Scientist: An isoleucine sits amid the mostly helical site on our target, a non-specific lipid-transfer protein from Solanaceae.

The target sequence is: MAISRKLVKPLSLLLLYMVLLAESPPRAEAAITCSTVVNSLIPCLSYVMNGGKVPPTCCQGIKSLYGAAKTAADRRSVCSCLKTAASSVSGINFKNAAALPGKCGVKNIPFKISPKADCSKVK

The starting nanobody is: QLQLQESGPGLVKPSETLSLTCTVSGGSVSSTNYFWGWIRQPPGKGLEWIGDIFGIKLTNYNPSLENRVTISVDTSKNQFSLKLSSVTAADTAVYYCARGRAENYRPGAFDVRGQGTLVTVSS

This is the structural model for those sequences.
């Protein structure tokens, strides 16, 4: 039936498009948000401002973000969120902030925590 | 010893801004060991975390409300505030101010809560 084949081809493309949309992961909901970054790292603020003991929840937050940041885009998002949060809080000792991943046993962080970080270069 | 007291209008008209203040006694709103926030309970429903503030400027908001919420601190009065713009009847609830420990931070993880104040949104 010629009508059937002509209608099926446009419907097949629509169905393929809808399947591709349905199978695409929701980018925004899978991505690391600044809310997630901030929530995970608020326990670290006492150390990065005042020094002393690193709370265990701070190290748990760092390890969680390190493991969750699976793509270069994730790591750039974390970098950008930290840069913004750092400019919002006075009294951060950036020497303490830079030392923090090592104190928590997290190595190979691809950027320094700094208000001057260039997050576009984060791999 | 630590006391949190909500104050503000109990009746707010639709489309206006709900504005509440929490007065902190027996502690300091500027302490870096604590975060300060708001939760609410609509009639017949569970508690909903609205948002919190740490370090006077670092805010974290419930994503469903974030476009309408502002939390701020007035250190001179030892107070923090909630503004919720463009209210509707759905914003009718008992509102609580609260404190949590920064080292245990998670949204809604408060360890001290005020008595609560009913805010009704009605014409």
């Amino acid at each position: 039936m010629a009508i059937s084949r002509k209608l099926v081809k446009p419907l097949s493309l629509l169905l393929l498009y809808m399947v591709l949309l349905a199978e695409s992961p929701p980018r925004a909901e899978a991505a690391i948000t600044c809310s997630t970054v901030v929530n995970s790292l608020i326990p670290c603020l006492s150390y990065v401002m005042n020094g002393g003991k690193v709370p265990p929840t701070c190290c748990q937050g760092i390890k969680s973000l390190y493991g969750a940041a699976k793509t270069a885009a994730d790591r750039r998002s974390v970098c950008s969120c930290l840069k913004t949060a750092a400019s919002s809080v006075s009294g951060i000792n950036f020497k303490n902030a830079a030392a923090l991943p090592g104190k928590c046993g997290v190595k190979n962080i691809p950027f320094k925590i700094s208000p001057k970080a260039d997050c576009s270069k984060v791999k | 010893q630590l006391q949190l007291q909500e104050s503000g209008p109990g009746l707010v008209k639709p489309s206006e801004t709900l504005s509440l203040t929490c007065t902190v006694s027996g502690g300091s709103v500027s302490s870096t060991n604590y975060f300060w926030g708001w939760i609410r309970q609509p009639p017949g429903k569970g508690l909903e975390w609205i948002g919190d503030i740490f370090g006077i400027k670092l805010t974290n908001y419930n994503p469903s409300l974030e476009n309408r919420v502002t939390i701020s601190v007035d250190t001179s009065k030892n107070q923090f505030s909630l503004k919720l713009s463009s209210v509707t009847a759905a914003d009718t609830a008992v509102y609580y101010c609260a404190r949590g420990r920064a080292e245990n931070y998670r949204p809604g993880a408060f360890d001290v809560r005020g008595q609560g104040t009913l805010v009704t949104v009605s014409s």

How should I read the variants?

Colleague: Every structure and every shift in binding comes from computation, not measurement. Each trial modifies the incumbent, the best design so far. Numbering runs sequentially along each chain, and residues are the nanobody's unless marked as the target's.

Scientist: What does A102Y/P107D do in CDR3?

Colleague: The start has no reliable pose, so the old contacts are unknown. The variant scores below it and cannot be placed reliably either, which leaves the loss unexplained.

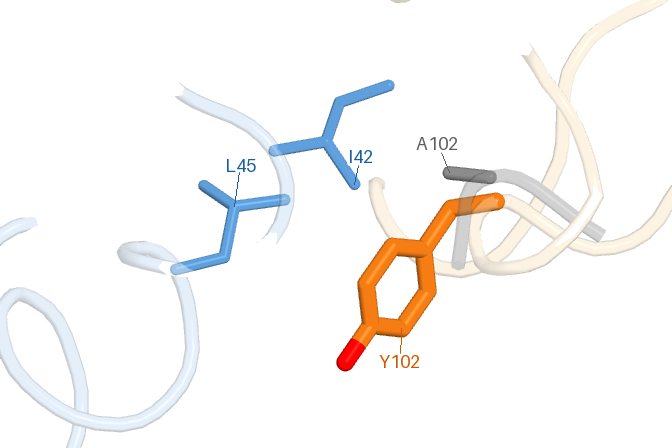
A102Y near target I42 and L45, with the old binder laid onto the new pose, the old side chain gray, the new orange and target residues blue. Throughout, dashed lines are the polar contacts of just the one model drawn; only those that persist from model to model count as bonds in the text.

Scientist: And K57V/Y105W, in CDR2 and CDR3?

Colleague: It is a poorer predicted binder than the start. A positive charge goes and a ring grows, but the docking stays uncertain.

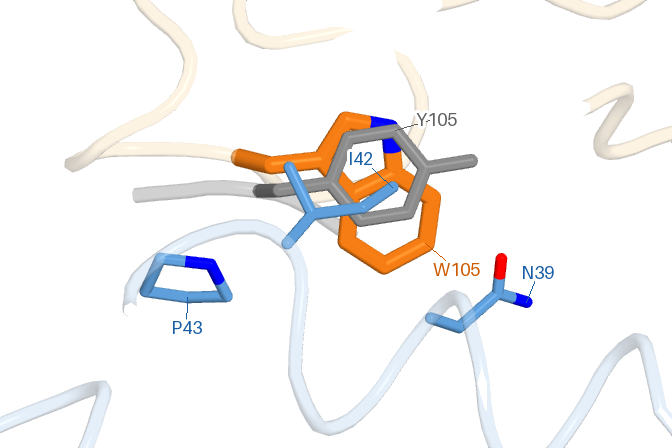
Y105W beside target N39, I42 and P43.

Scientist: What about K57D/Y105M at the same positions?

Colleague: Reversing the charge and trading the ring for a flexible chain is predicted to be deleterious. No dependable contacts show why.

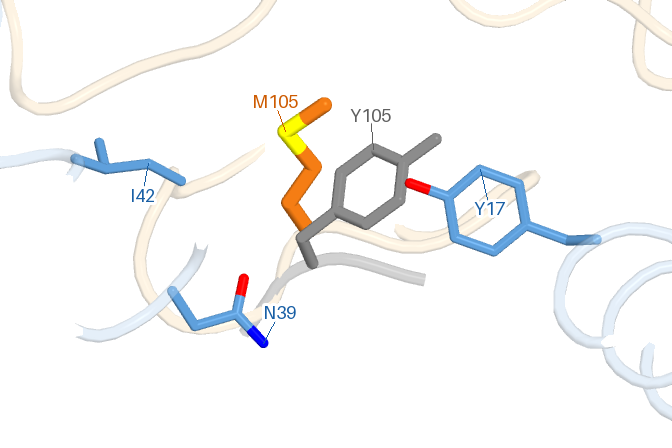
Y105M near target Y17, N39 and I42, with the old binder overlaid on the new pose.

Scientist: How does F54L/P107E fare?

Colleague: It scores below the start, again without a settled pose. Replacing proline might loosen CDR3, though that is conjecture.

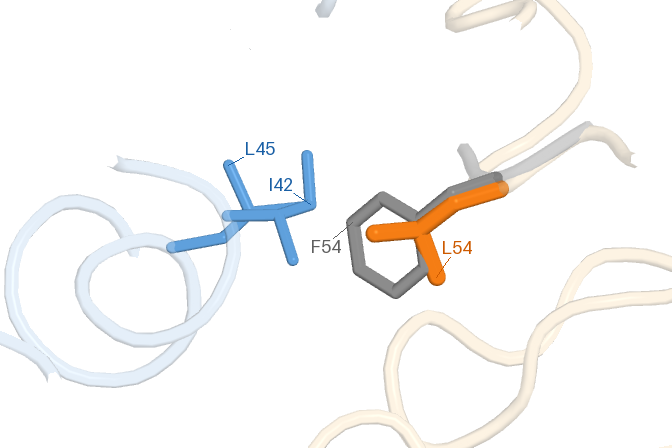
F54L near target I42 and L45, with the old binder overlaid on the new pose.

Scientist: F54Y/Y105D adds a hydroxyl to CDR2 and an acid to CDR3. What follows?

Colleague: A poorer predicted binder, whose placement is too uncertain to implicate either substitution.

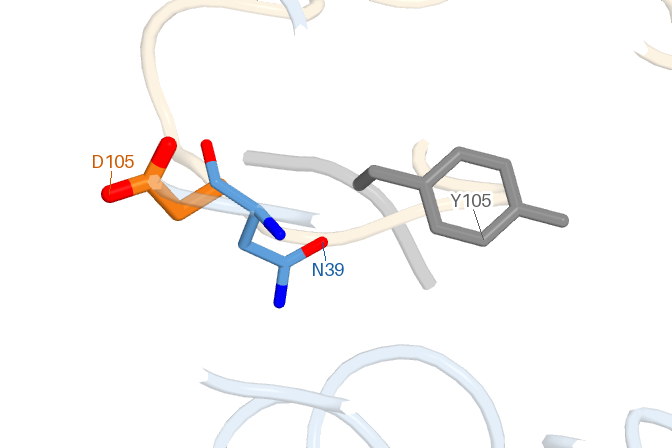
Y105D near target N39, with the old binder overlaid on the new pose.

Scientist: Suppose both rings become branched aliphatic chains, with F54V/Y105I?

Colleague: That pair is predicted to be deleterious, and the interface remains unresolved.

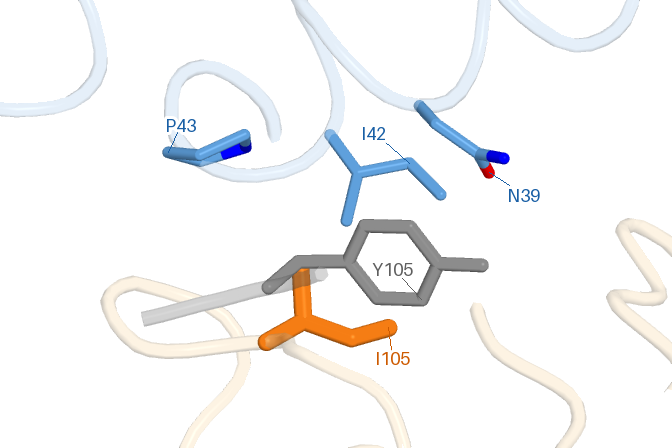
Y105I beside target N39, I42 and P43.

Scientist: And two neutral amides, E103Q/Y105Q?

Colleague: This scores below the start, which remains the incumbent. There is no trustworthy pose to interpret.

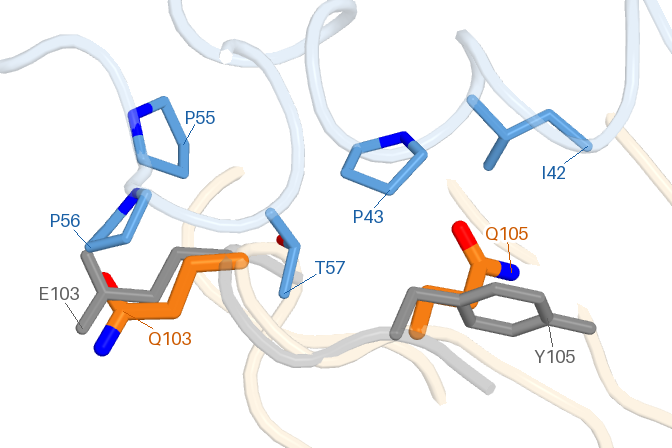
E103Q/Y105Q near target I42, P43, P55 and T57, with the old binder overlaid on the new pose.

Scientist: What happens with T32S/A102I, in CDR1 and CDR3?

Colleague: Neither old residue has assignable contacts. The variant is a better predicted binder and becomes the incumbent. It has a credible pose, in which S32 hydrogen-bonds to target N50 and I102 rests against target I42 and S46. Isoleucine plausibly reaches nonpolar surface that alanine cannot, but either substitution could be responsible.

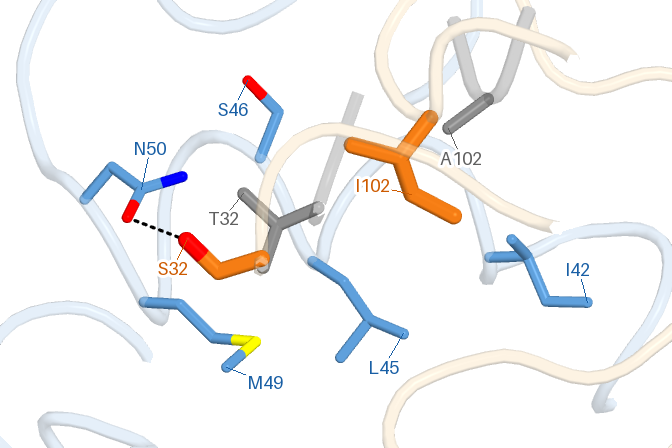
T32S/A102I among target I42, L45, S46, M49 and N50.

Scientist: From there, what does S32W/Y105E do?

Colleague: S32 has that bond to target N50, while Y105 lies against target I42 and P43. The variant scores far below the incumbent and loses its defined pose. Tryptophan may crowd a small polar site, and glutamate seems ill suited to nonpolar neighbours.

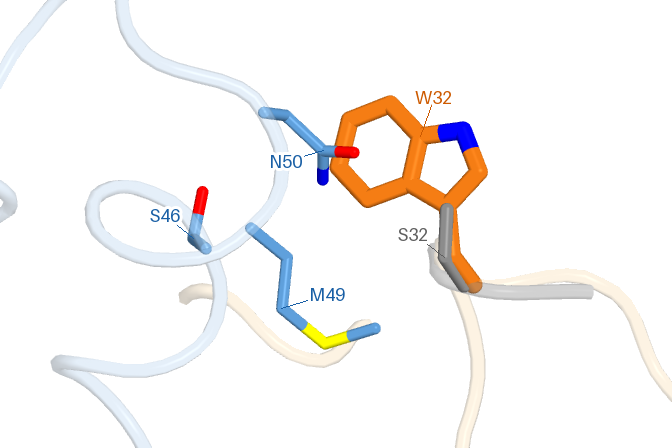
S32W near target S46, M49 and N50, with the variant laid onto the earlier pose.

Scientist: How about L58A/Y105F?

Colleague: L58 contacts target A85, S88 and V89, and Y105 covers target I42 and P43. The pair is predicted to be strongly deleterious, leaving no reliable pose. Alanine probably gives up hydrophobic packing, although the missing tyrosine hydroxyl could matter too.

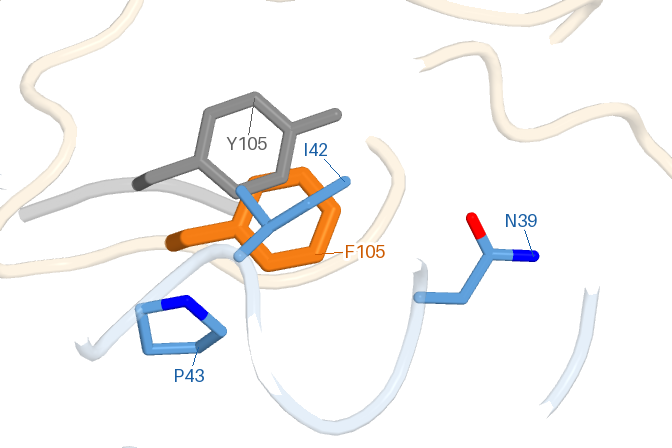
Y105F beside target N39, I42 and P43.

Scientist: And two leucines, T59L/E103L?

Colleague: T59 only grazes target V38, and E103 brushes target P43, S46, P55 and T57. This is a much poorer predicted binder, with uncertain docking. Such light contacts do not explain so large a loss.

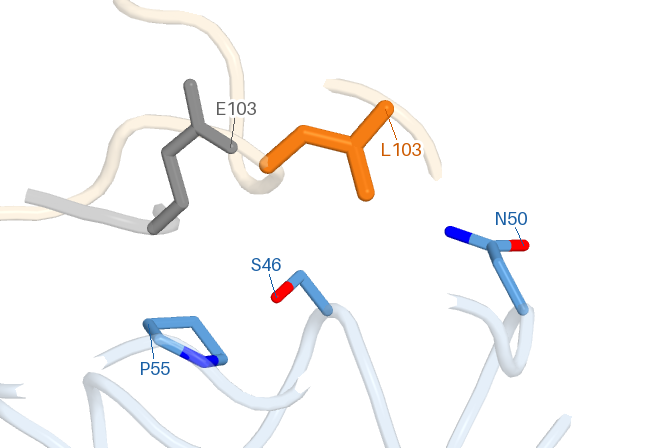
E103L near target S46, N50 and P55.

Scientist: F54V/G55I moves bulk along CDR2. How does that compare?

Colleague: F54 sits against target L45, M49 and V89, while G55 scarcely reaches target S88. The variant scores above the incumbent and replaces it. V54 now meets target I42, and I55 meets target V89. S32 gains contact with target M49, though N60 loses its hydrogen bond to target N39. Two branched chains may fit this hydrophobic patch better than one ring. F54V also appears in the losing pair with Y105I, so its partner or background seems to matter.

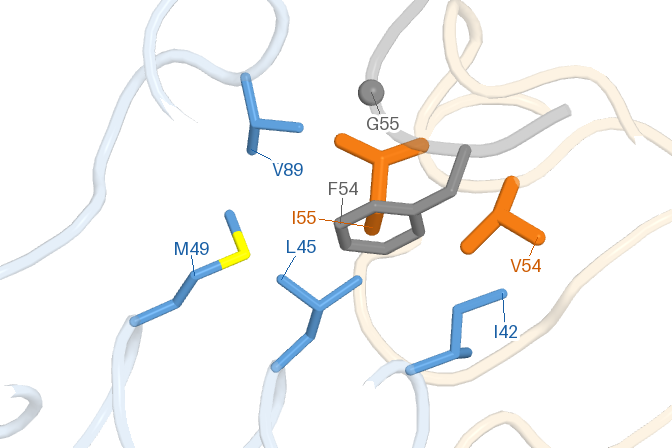
F54V/G55I among target I42, L45, M49 and V89.

Scientist: What about introducing two acids, N60D/I102E?

Colleague: N60 lightly touches target V38, N39 and I42, and I102 leans on target I42. The result scores far below the incumbent. In a shifted pose, D60 hydrogen-bonds to target S35 and N39, while E102 lies against target I42 and L45. The cost of stripping water from a carboxylate beside those nonpolar residues may outweigh the new bonds.

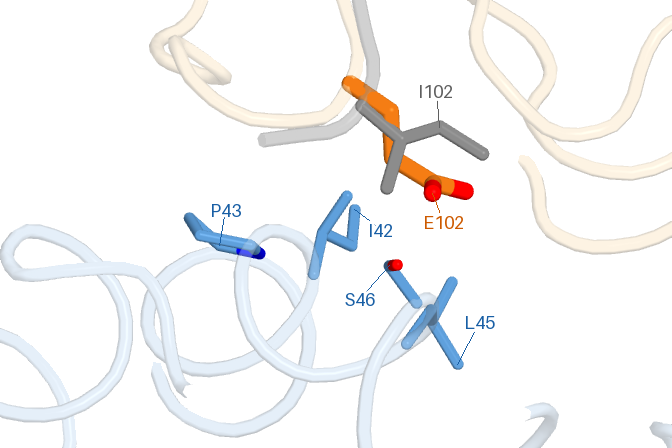
I102E among target I42, P43, L45 and S46.

Scientist: And V54A/N60Y?

Colleague: V54 contacts target I42, and N60 skims target V38, N39 and I42. Together the substitutions are predicted to be highly deleterious. A54 has no persistent contact, while Y60 presses against those same target residues that N60 skims. K57 hydrogen-bonds to the target's S88 backbone, Y105 bonds to target N39, and I102 reaches target L45. These additions apparently cannot offset losing valine's packing or accommodating a ring at 60.

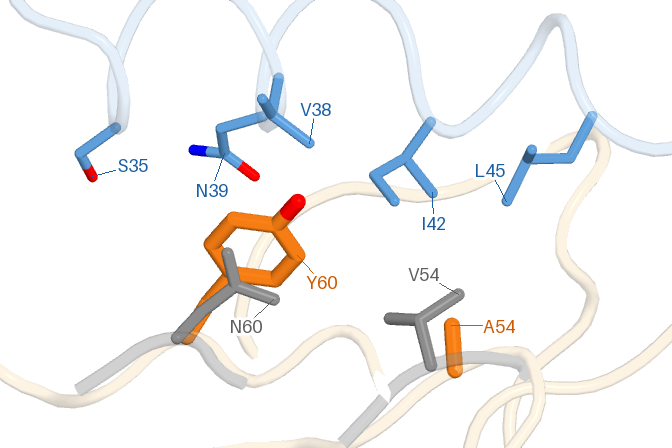
V54A/N60Y among target S35, V38, N39, I42 and L45.

Scientist: How does N60H/Y105I come out?

Colleague: N60 starts with the same glancing contacts, and Y105 spans target N39, I42 and P43. The variant is a far poorer predicted binder. The pose moves, with H60 against target N39 and I42, and I105 against target I42 alone. L58 gains target V38 and E66 hydrogen-bonds to target S35, but S32 leaves target M49, and both V54 and I102 leave target I42. Disrupting that shared packing is a likely cause.

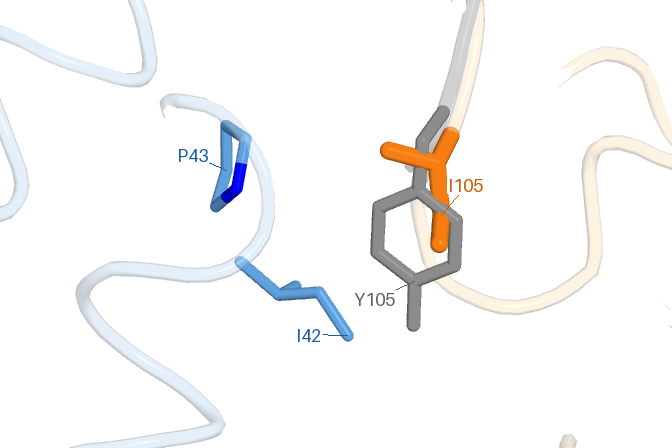
Y105I near target I42 and P43, with the old binder overlaid on the new pose.

Scientist: What do two aromatics do, in L58W/I102F?

Colleague: L58 touches target V89, and I102 touches target I42. The pair is predicted to be beneficial and is carried forward. As the pose shifts, W58 settles against target S35 and V38 and hydrogen-bonds to target N39, while F102 covers target I42 and L45. N33 and the S32 backbone bond to target S46, and N60 regains its bond to target N39. K57 loses its contact with target S88, as does Y105 with target P43. Broad rings may cover the helical surface more fully, with tryptophan also supplying a hydrogen-bond donor, but their contributions cannot be separated.

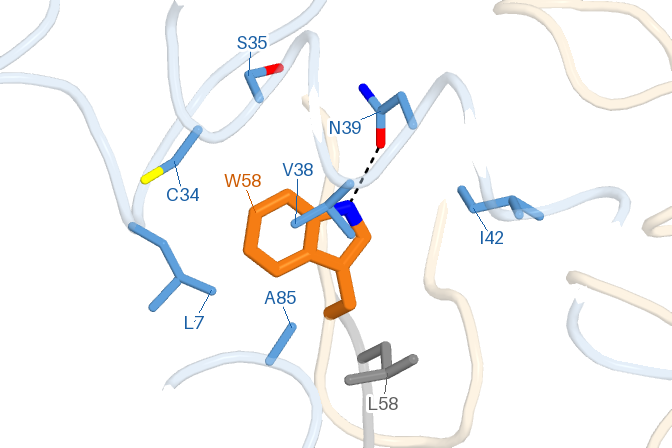
L58W near target S35, V38, N39, I42 and A85.

Scientist: What is the effect of S32Y/P107G?

Colleague: S32 contacts target M49 and hydrogen-bonds to target S46 and N50, whereas P107 has no lasting target contact. This scores far below the incumbent. Y32 lies against target M49 and G91 without serine's bonds, and G107 stays unengaged. In the altered pose, K57 packs against target S88 and bonds to its backbone, while W58 gains target A85 but loses its bond to target N39. Tyrosine may displace the polar network, and glycine may make CDR3 too flexible.

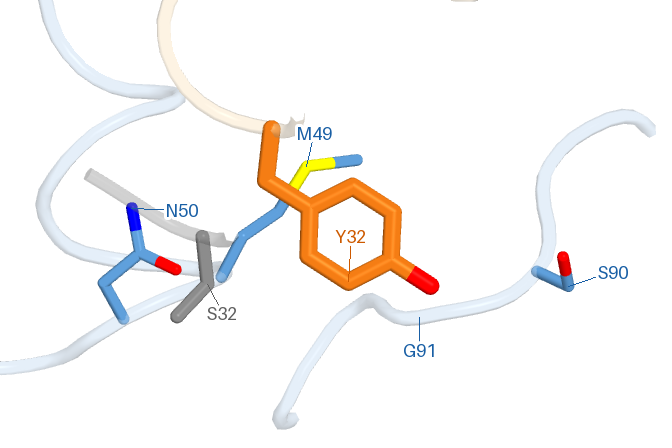
S32Y near target M49, N50, S90 and G91.

Scientist: And S32F/P107W?

Colleague: Again S32 starts against target S46, M49 and N50, with P107 making no steady contact. The variant is a much poorer predicted binder and cannot be placed with confidence. Phenylalanine is bulky and lacks serine's hydroxyl, which may explain it, though replacing proline could contribute.

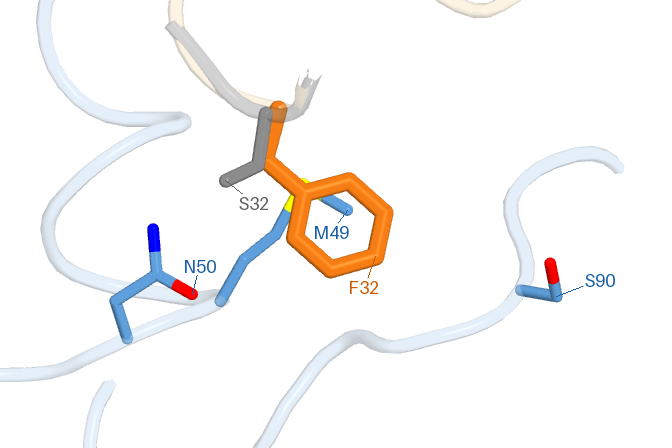
S32F near target M49, N50 and S90, with the variant laid onto the earlier pose.

Scientist: Which design stands highest overall?

Colleague: The one carrying T32S/F54V/G55I/L58W/A102F relative to the start. It is a far better predicted binder, with a confidently modelled interface.

Its sequence is: QLQLQESGPGLVKPSETLSLTCTVSGGSVSSSNYFWGWIRQPPGKGLEWIGDIVIIKWTNYNPSLENRVTISVDTSKNQFSLKLSSVTAADTAVYYCARGRFENYRPGAFDVRGQGTLVTVSS

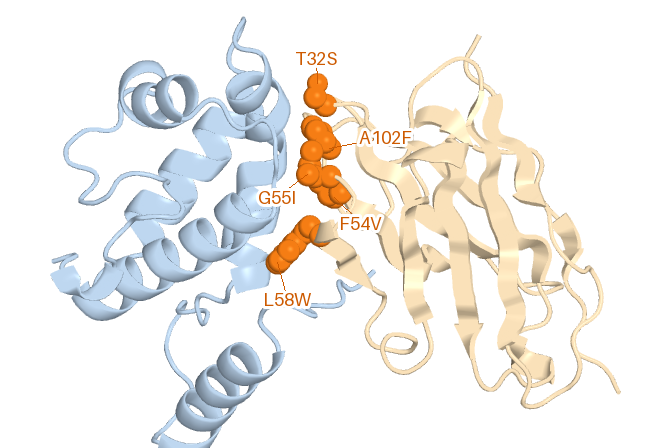
The whole final complex, with the target pale blue, the binder pale orange and side chains that differ from the start as orange spheres.

Scientist: So what does this target want from a binder?

Colleague: The predictions favor hydrophobic cover around target I42, supplied by branched V54 and aromatic F102 and Y105, with I55 extending over target L45, M49 and V89. Hydrogen bonds flank this patch. On one side, large aromatic W58 and small polar N60 engage target N39. On the other, S32 and N33 engage target S46, and S32 also bonds to target N50. E103 rests on target P55 and makes a backbone hydrogen bond with target T57.

They disfavor aromatics at 32, an acid at 102, alanine at 54 or 58, and the replacements tried for N60, E103, Y105 and P107. Because every trial pairs substitutions, each preference is an inference. Added contacts alone do not ensure a better predicted binder, and the favored design combines nonpolar packing with well-matched polar partners.